# Nanobody variants against the toxin RelE

The starting design was a 118-residue nanobody (VHH) that sat with its CDR2 and CDR3 against the addiction module toxin RelE from Bacteroidota. All structures and outcomes described here were computed, and none was measured.

Target sequence, possibly one domain of the protein: MKKIRELVFYREYATDFIQEQPDNVQKKIFHVLNIVRTYDPIPPMFFKHVEAGLYEIRIEFQSNIYRIFWLKGQICSCGVL

Starting nanobody: EVQLVESGGGLVQPGGSLTLSCAASGFTSPDLYMAWYRQAPGKKRELVAGIYDIGVLRYMDSVKGRFTISRDNAKNSVYLQMNSLRAEDTAVYYCAASESFGTKYLYWGQGTLVTVSS

Computed backbone of the complex, before any changes:
């Protein structure tokens, strides 16, 4: 599938969290990030507008909700709950 | 046998451009994280730019807008286009790769020297 959005991690904040997760969690997170890169529109189950310029990418996996915040075109954080 | 082979380093004047290339071989997974790091004399090795197998990018702050990382999955290669070079970009640049989705367990190339000097 072709890229229609460029995703860039801001520094190490989200990547530090992701690297601490089990491999299957990492795979799920990157699968959803690829959906965000390649789908128009992004399925609403993965993507919410929060406020001006801030978006949330939401991933439900194994009874956890992983939240990735996207601000000014950059992925700024990732966490659970 | 895992190998990362860098090329494209050299001497360039401030404001100039270079393209670094790195060819990866011997990996069993096509889903590589690939990156460029650099190390100047007396400094710690630092991430310059990275690209995940799905194409999500990372850049250090001082190179944003000047450097562009890209990859060619068919050639298992990663590139670093360096524009508007400055003296502080002088370093040995290392290609790095991982078969995991993060930066754990990095494999390293031998490095290519970039010198930015008038």
């Amino acid at each position: 599938m072709k890229k229609i959005r460029e995703l860039v991690f801001y520094r190490e904040y989200a990547t530090d969290f992701i690297q601490e997760q089990p491999d299957n969690v990492q795979k799920k997170i990157f699968h959803v990030l690829n959906i965000v890169r390649t789908y128009d529109p992004i399925p609403p189950m993965f993507f919410k507008h929060v406020e001006a310029g801030l978006y949330e990418i939401r991933i439900e996996f194994q009874s956890n909700i992983y939240r990735i915040f996207w601000l000014k075109g950059q992925i700024c954080s990732c966490g659970v709950l | 046998e895992v190998q990362l082979v860098e090329s494209g380093g050299g001497l360039v004047q401030p404001g100039g451009s270079l393209t670094l290339s790195c060819a990866a071989s011997g990996f069993t997974s096509p889903d590589l994280y690939m990156a460029w790091y650099r190390q100047a004399p007396g400094k710690k090795r630092e991430l310059v730019a990275g690209i995940y197998d799905i194409g999500v990018l990372r850049y250090m702050d001082s190179v944003k807008g000047r450097f562009t990382i890209s990859r060619d999955n068919a050639k298992n290669s990663v590139y670093l286009q360096m524009n508007s070079l400055r003296a502080e970009d002088t370093a040995v640049y290392y290609c790095a790769a991982s078969e995991s989705f993060g930066t754990k367990y990095l494999y390293w190339g031998q490095g290519t020297l970039v010198t930015v000097s008038s």

Residues were numbered sequentially along each chain, without an antibody scheme. In CDR2, Leu57 paired its backbone with target Leu7 and Phe9, while Tyr52, Ile54, Val56 and Arg58 covered the surface around target Phe9 and Phe30. In CDR3, Phe101 lay on target Gln26 and Phe30, and Lys104 hydrogen-bonded to the backbone of target Gln19. From the framework, Asp61 formed a salt bridge with target Arg11, and Lys64 a hydrogen bond with target Gln74.

Each trial was built on the current lead and compared with it, beginning with this design.

## The CDR2 tip

Trial 1 made I54V. Binder Ile54 had rested on target Phe30 and Asn34, with its backbone hydrogen-bonded to target Arg37. The mutation left the predicted hold on the target about as it was, and was not kept. Valine preserved those contacts, suggesting that isoleucine's extra carbon was dispensable. Elsewhere, binder Val56 reached target Leu33, and binder Lys64 lost its bond to target Gln74.

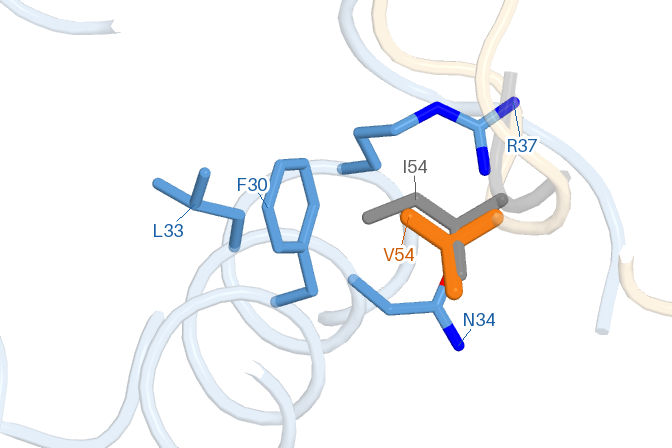
I54V, with the old side chain in gray, the new one in orange, and target Phe30, Leu33, Asn34 and Arg37 in blue. Dashes in these pictures mark polar contacts in a single prediction; the discussion ignores those that don't recur across predictions.

Trial 2 introduced G55E, at a glycine that had only grazed target Leu7 and Arg37. The computed effect on binding was unfavorable. The variant could not be placed reliably, so its contacts offered no explanation. The turn may have needed glycine's small size or its access to unusual backbone angles.

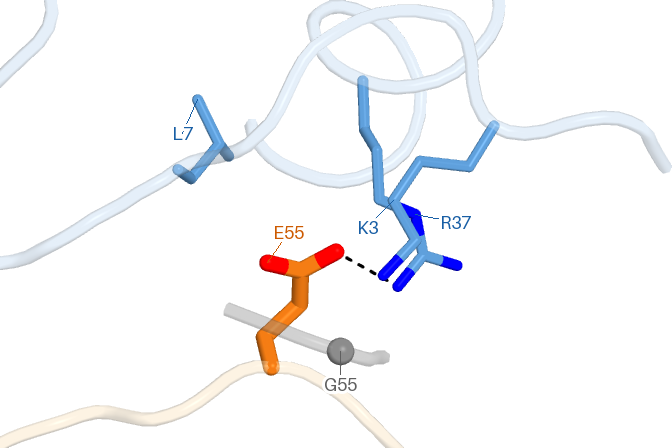
G55E, shown with target Lys3, Leu7 and Arg37.

Trial 3 tested I54L, again replacing the isoleucine over target Phe30 and Asn34. In the predictions, this variant seemed to bind less strongly than the current lead. No dependable pose emerged. Since valine had been tolerated and leucine is the same size as isoleucine, branching at the beta carbon may have mattered more than bulk.

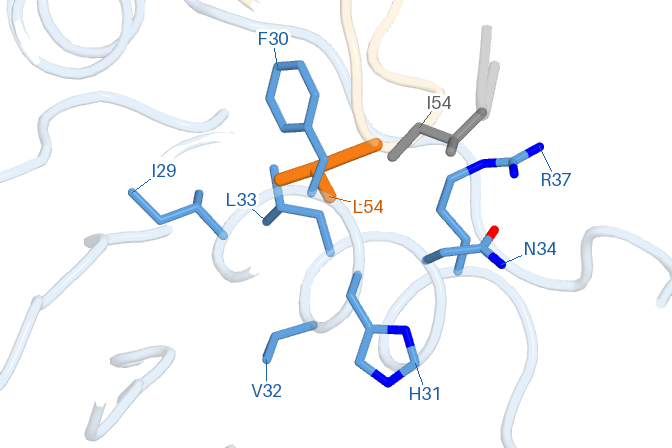
I54L laid onto the earlier design's pose, with target Ile29 through Asn34 and Arg37.

Trial 4 combined I54Q and V56Y. Binder Ile54 had touched target Phe30 and Asn34, and binder Val56 had lain against target Leu7 and Phe9. With both mutations in place, the nanobody was predicted to bind worse. Its position on the target was uncertain. A polar glutamine may have suited the phenylalanine poorly, or tyrosine may have crowded the interface, but the two effects could not be separated.

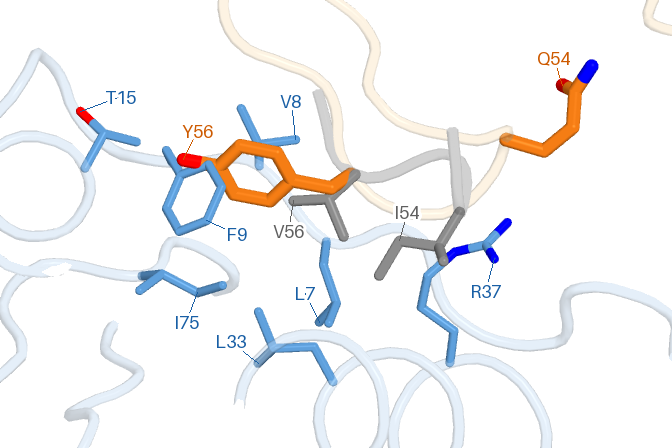
I54Q and V56Y overlaid on the earlier design's pose, near target Leu7, Phe9, Leu33 and Arg37.

## CDR3 and the flanks of CDR2

Trial 5 paired I54V, over target Phe30 and Asn34, with G102A, at a CDR3 glycine that had brushed target Gln19. The predicted binding outlook was positive, and the double mutant became the current lead. Binder Val54 kept isoleucine's contacts, while Ala102 only skimmed target Gln19 and Gln26. Binder Val56 gained packing against target Phe30 and Leu33, and binder Arg58 bonded to the backbone of target Arg11. Because I54V alone had been neutral, the gain probably came from G102A, by itself or together with the valine. Replacing glycine may have steadied the loop.

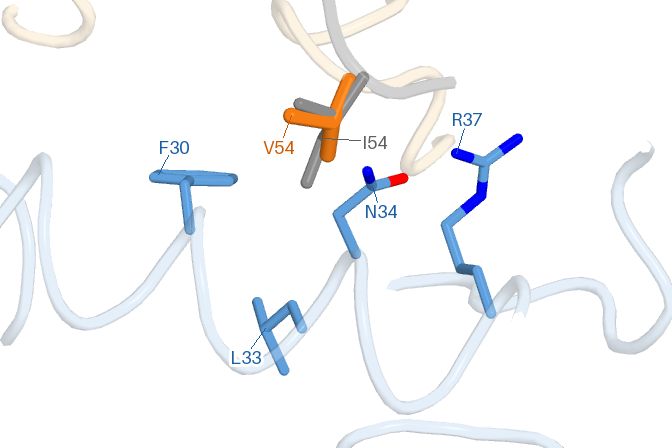
I54V, shown with target Phe30, Leu33, Asn34 and Arg37.

Trial 6 made R58Q. Binder Arg58 had stretched across target Phe9, Arg11 and Glu12, hydrogen-bonding to target Thr15 and the Arg11 backbone. The mutation loosened the predicted hold on the target. Glutamine retained only the contact with target Phe9, probably because it lacked arginine's reach and its charged, hydrogen-bonding tip.

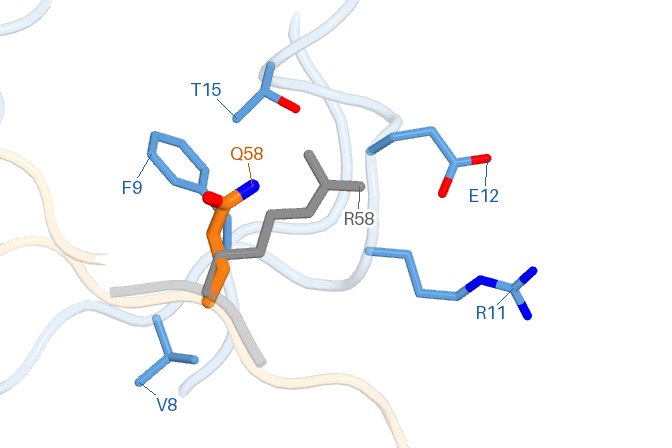
R58Q, shown with target Val8, Phe9, Arg11, Glu12 and Thr15.

Trial 7 introduced A102S, where alanine had made only light contact with target Gln19 and Gln26. The modelled effect on binding was favorable, and serine was carried forward. Its backbone hydrogen-bonded to target Gln26, and the backbones of binder Phe101 and Thr103 gained bonds to target Gln19. In CDR2, Val56 drew away from target Phe30, while Arg58 traded its bond to target Arg11 and contact with target Glu12 for packing against target Thr15. Since the new bonds came from the binder's backbone, serine may have helped indirectly, by shaping CDR3 to meet the glutamine amides.

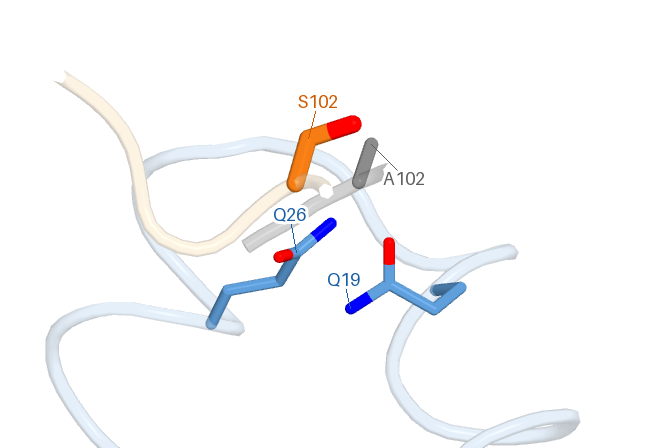
A102S, shown with target Gln19 and Gln26.

Trial 8 tested F101Y. Binder Phe101 had covered target Gln26, Lys27 and Phe30, with a backbone hydrogen bond to target Gln19. The variant seemed in the predictions to bind more strongly than the current lead, and replaced it. Tyrosine covered the same residues, though without the backbone bond, so the contacts did not explain the gain. A hydroxyl might have suited the polar edge formed by the target's glutamine and lysine.

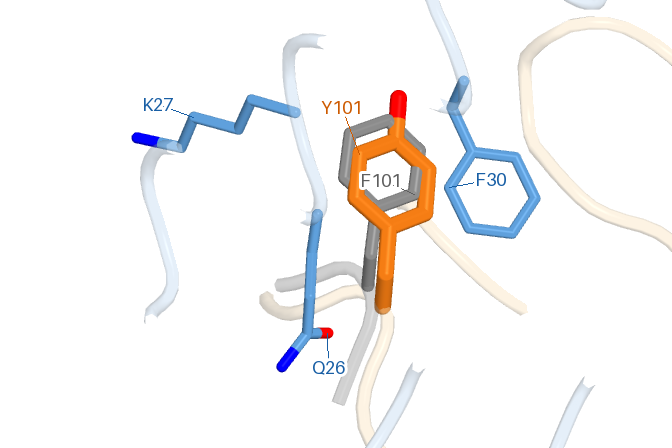
F101Y, shown with target Gln26, Lys27 and Phe30.

Trial 9 made R58Y, replacing an arginine that by then rested on target Phe9 and Thr15. With tyrosine in place, the nanobody was expected to bind worse. The ring lay against target Arg11 and Glu12 instead and hydrogen-bonded to the latter, while binder Tyr101 gained a backbone bond to target Gln19. These additions apparently did not make up for losing a flexible, positive side chain that spanned target Phe9 and Thr15.

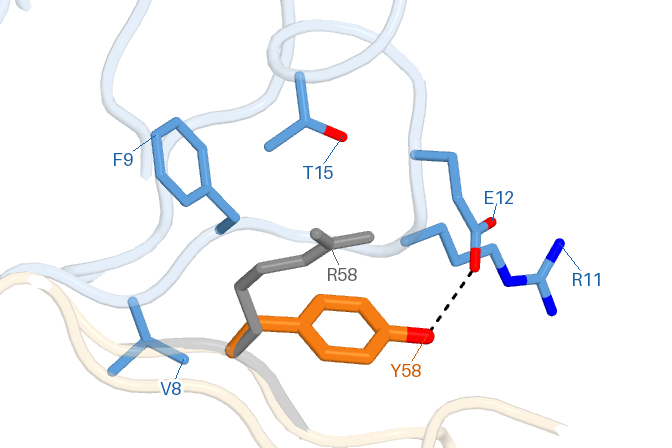
R58Y, shown with target Val8, Phe9, Arg11, Glu12 and Thr15.

Trial 10 combined Y52F and Y101L. Binder Tyr52 had sat against target Phe9 and Phe30, and binder Tyr101 against target Gln26, Lys27 and Phe30. The computed binding outlook was strongly negative. Both replacements kept those partners, and Leu101 added a backbone bond to target Gln19. Binder Val56 reached target Phe30, but binder Arg58 left target Thr15, and binder Thr103 lost its side-chain bond to target Gln19. Such modest shifts hardly explained so large a drop. The missing hydroxyls or the lost ring at position 101 could have contributed, but neither mutation was tested alone.

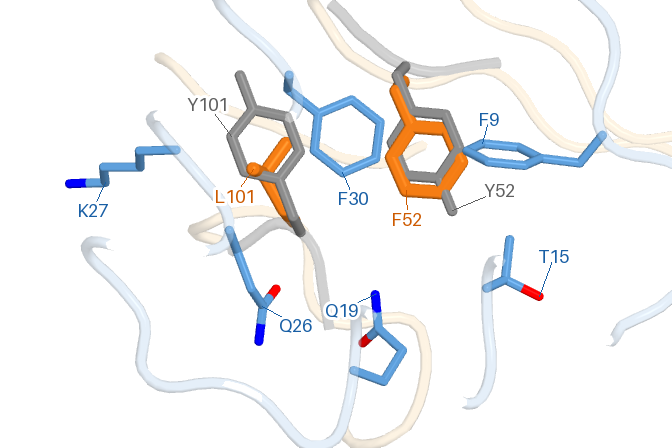
Y52F and Y101L, shown with target Phe9, Thr15, Gln19, Gln26, Lys27 and Phe30.

## CDR2 along the target's N-terminal segment

Trial 11 introduced V56I and L57M. Binder Val56 had touched target Leu7, Phe9 and Leu33, while binder Leu57 had lain over target Glu6 and Val8 beside its backbone pairing. Together the mutations left the modelled hold looser. Isoleucine additionally reached target Arg37, but methionine lost the packing against target Val8 and the backbone bond to target Leu7. Binder Arg58 moved from target Thr15 toward Arg11 and Glu12. Frayed backbone pairing was a plausible cause, though either mutation could have been responsible.

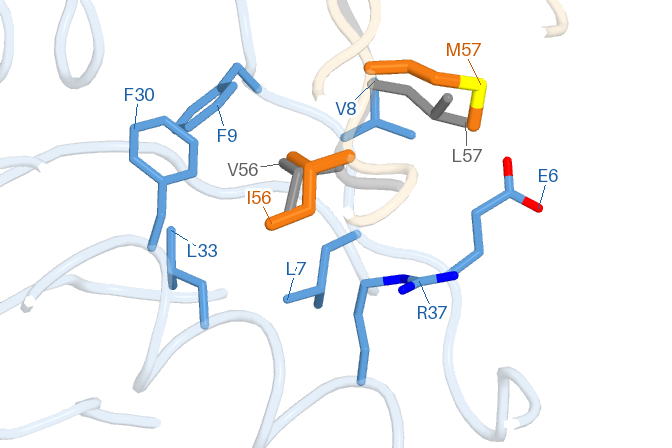
V56I and L57M, shown with target Glu6 through Phe9, Phe30, Leu33 and Arg37.

Trial 12 tested G55P, at the glycine in glancing contact with target Leu7 and Arg37. The predicted effect on binding was unfavorable. Proline pressed against target Arg37, but binder Val54 lost its backbone hydrogen bond to that residue. Taken with G55E, this suggested that the turn relied on a shape most easily adopted by glycine.

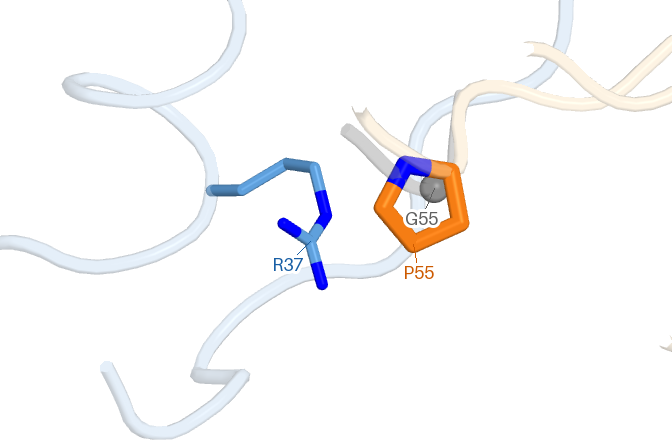
G55P, shown with target Arg37.

Trial 13 made L57I, replacing the leucine over target Glu6 and Val8. The modelled variant seemed to bind less strongly than the current lead. Isoleucine preserved the backbone pairing and the contact with target Val8, but no longer touched target Glu6. Binder Arg58 again shifted from target Thr15 toward Arg11 and Glu12. Leucine's shape may have been what allowed one side chain to cover both target Glu6 and Val8.

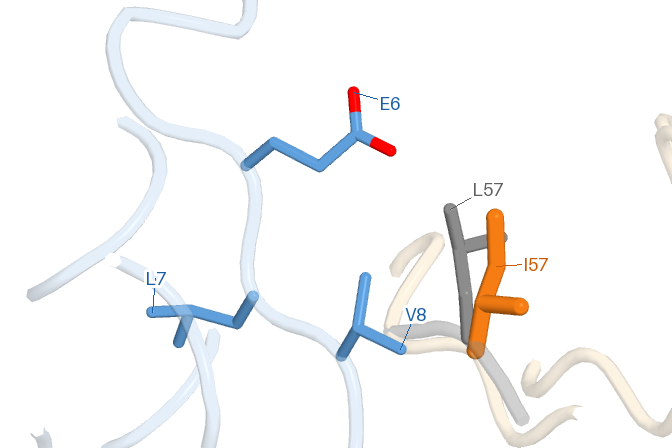
L57I, shown with target Glu6, Leu7 and Val8.

Trial 14 paired V56L with R58H. Binder Val56 had nestled against target Leu7, Phe9 and Leu33, and binder Arg58 against target Phe9 and Thr15. With this pair in place, the nanobody was predicted to bind far worse. Leucine added contacts with target Phe30 and Arg37. Histidine kept target Phe9, lost Thr15, and met target Arg11, bonding to its backbone. Binder Tyr101 also gained a backbone bond to target Gln19. The wider contacts at position 56 may have reflected crowding, and losing arginine had been costly before, but the share of each mutation remained unknown.

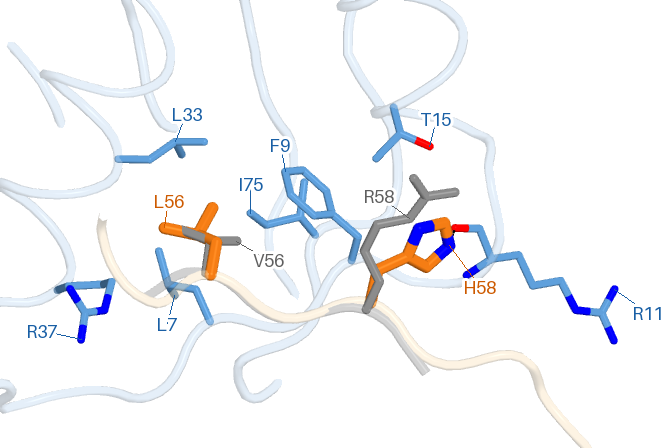
V56L and R58H, shown with target Leu7, Phe9, Arg11, Thr15, Leu33 and Arg37.

## Around the interface rim

Trial 15 introduced T103F. Binder Thr103 had hydrogen-bonded to target Gln19 through both its backbone and its side chain. The predicted binding outlook was neutral, and threonine stayed. Phenylalanine kept the backbone bond and leaned on the same glutamine, which also gained a bond from the backbone of binder Tyr101. These contacts may have offset the loss of the hydroxyl's bond.

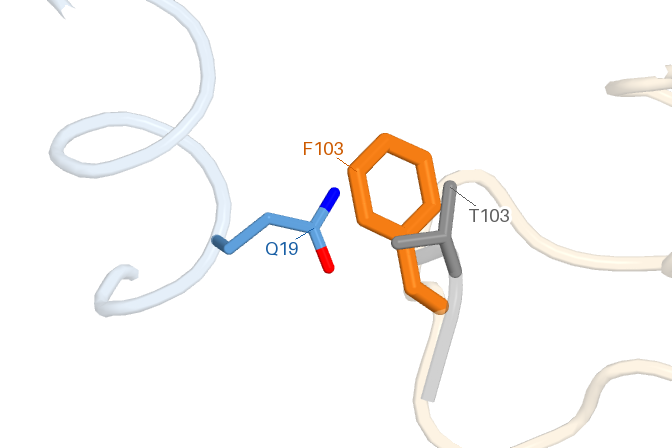
T103F, shown with target Gln19.

Trial 16 tested T28K in CDR1, where threonine had made no consistent contact with the target. The mutation left the computed hold about as it was, and was not adopted. Lysine likewise found no lasting partner, although binder Thr103 lost its backbone bond to target Gln19. Position 28 probably lay too far from the target for the added charge to matter.

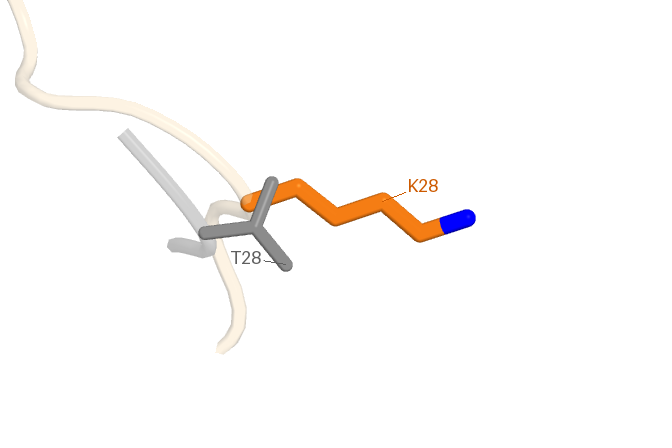
T28K, with no target residue near enough to be drawn.

Trial 17 made L57D, at the leucine that had covered target Glu6 and Val8. The modelled effect on binding was strongly unfavorable. The backbone pairing survived, but aspartate lost leucine's packing and put a negative charge close to target Glu6. Binder Val56 also parted from target Leu33. Repulsion and lost nonpolar contact probably outweighed the new hydrogen bonds from binder Arg58 to target Thr15 and from the binder Tyr101 backbone to target Gln19.

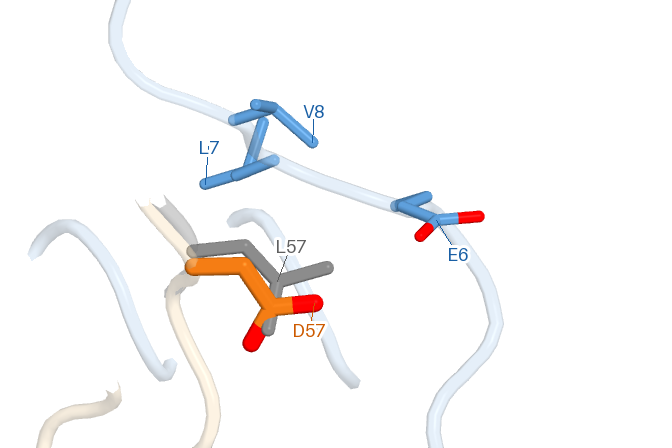
L57D, shown with target Glu6, Leu7 and Val8.

## The whole interface

The highest-ranked design was the trial 8 variant, which differed from the start by I54V, F101Y and G102S. Its predicted binding was far better than that of the starting design, and its interface was modelled with moderate confidence.

Final nanobody: EVQLVESGGGLVQPGGSLTLSCAASGFTSPDLYMAWYRQAPGKKRELVAGIYDVGVLRYMDSVKGRFTISRDNAKNSVYLQMNSLRAEDTAVYYCAASESYSTKYLYWGQGTLVTVSS

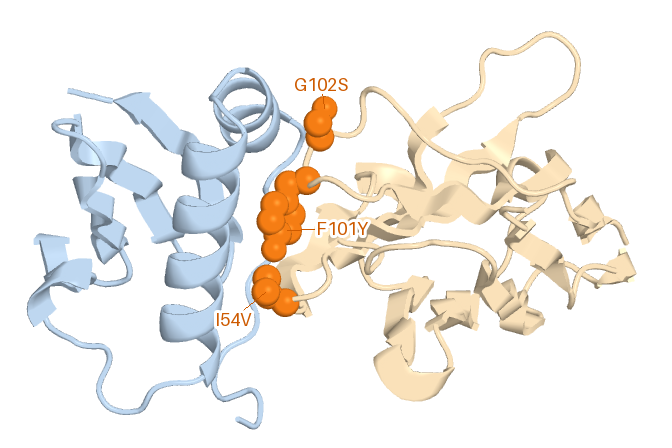
The final complex, with the target in pale blue, the binder in pale orange, and side chains that differ from the start as orange spheres.

The predictions favored a CDR2 that paired its backbone with target Leu7 and Phe9 and covered the nonpolar patch around target Phe9 and Phe30. On the binder, this meant valine or isoleucine at 54, glycine at 55, leucine at 57 and a long, positive arginine at 58. Aromatic Tyr52 and compact Val56 completed that surface, though they were only varied alongside other mutations. Framework Asp61 and Lys64 supplied polar contacts whose importance went untested.

In CDR3, the predictions favored tyrosine at 101 against the target helix bearing Gln26, Lys27 and Phe30, and a small, polar serine at 102, with the loop's backbone bonded to target Gln19 and Gln26. Binder position 103 accepted either threonine or phenylalanine. The predictions argued against replacing binder Gly55 or Arg58, placing leucine at 54, and each pair that enlarged Val56. They weighed most heavily against Y52F with Y101L, V56L with R58H, and an acidic side chain at binder position 57 beside target Glu6.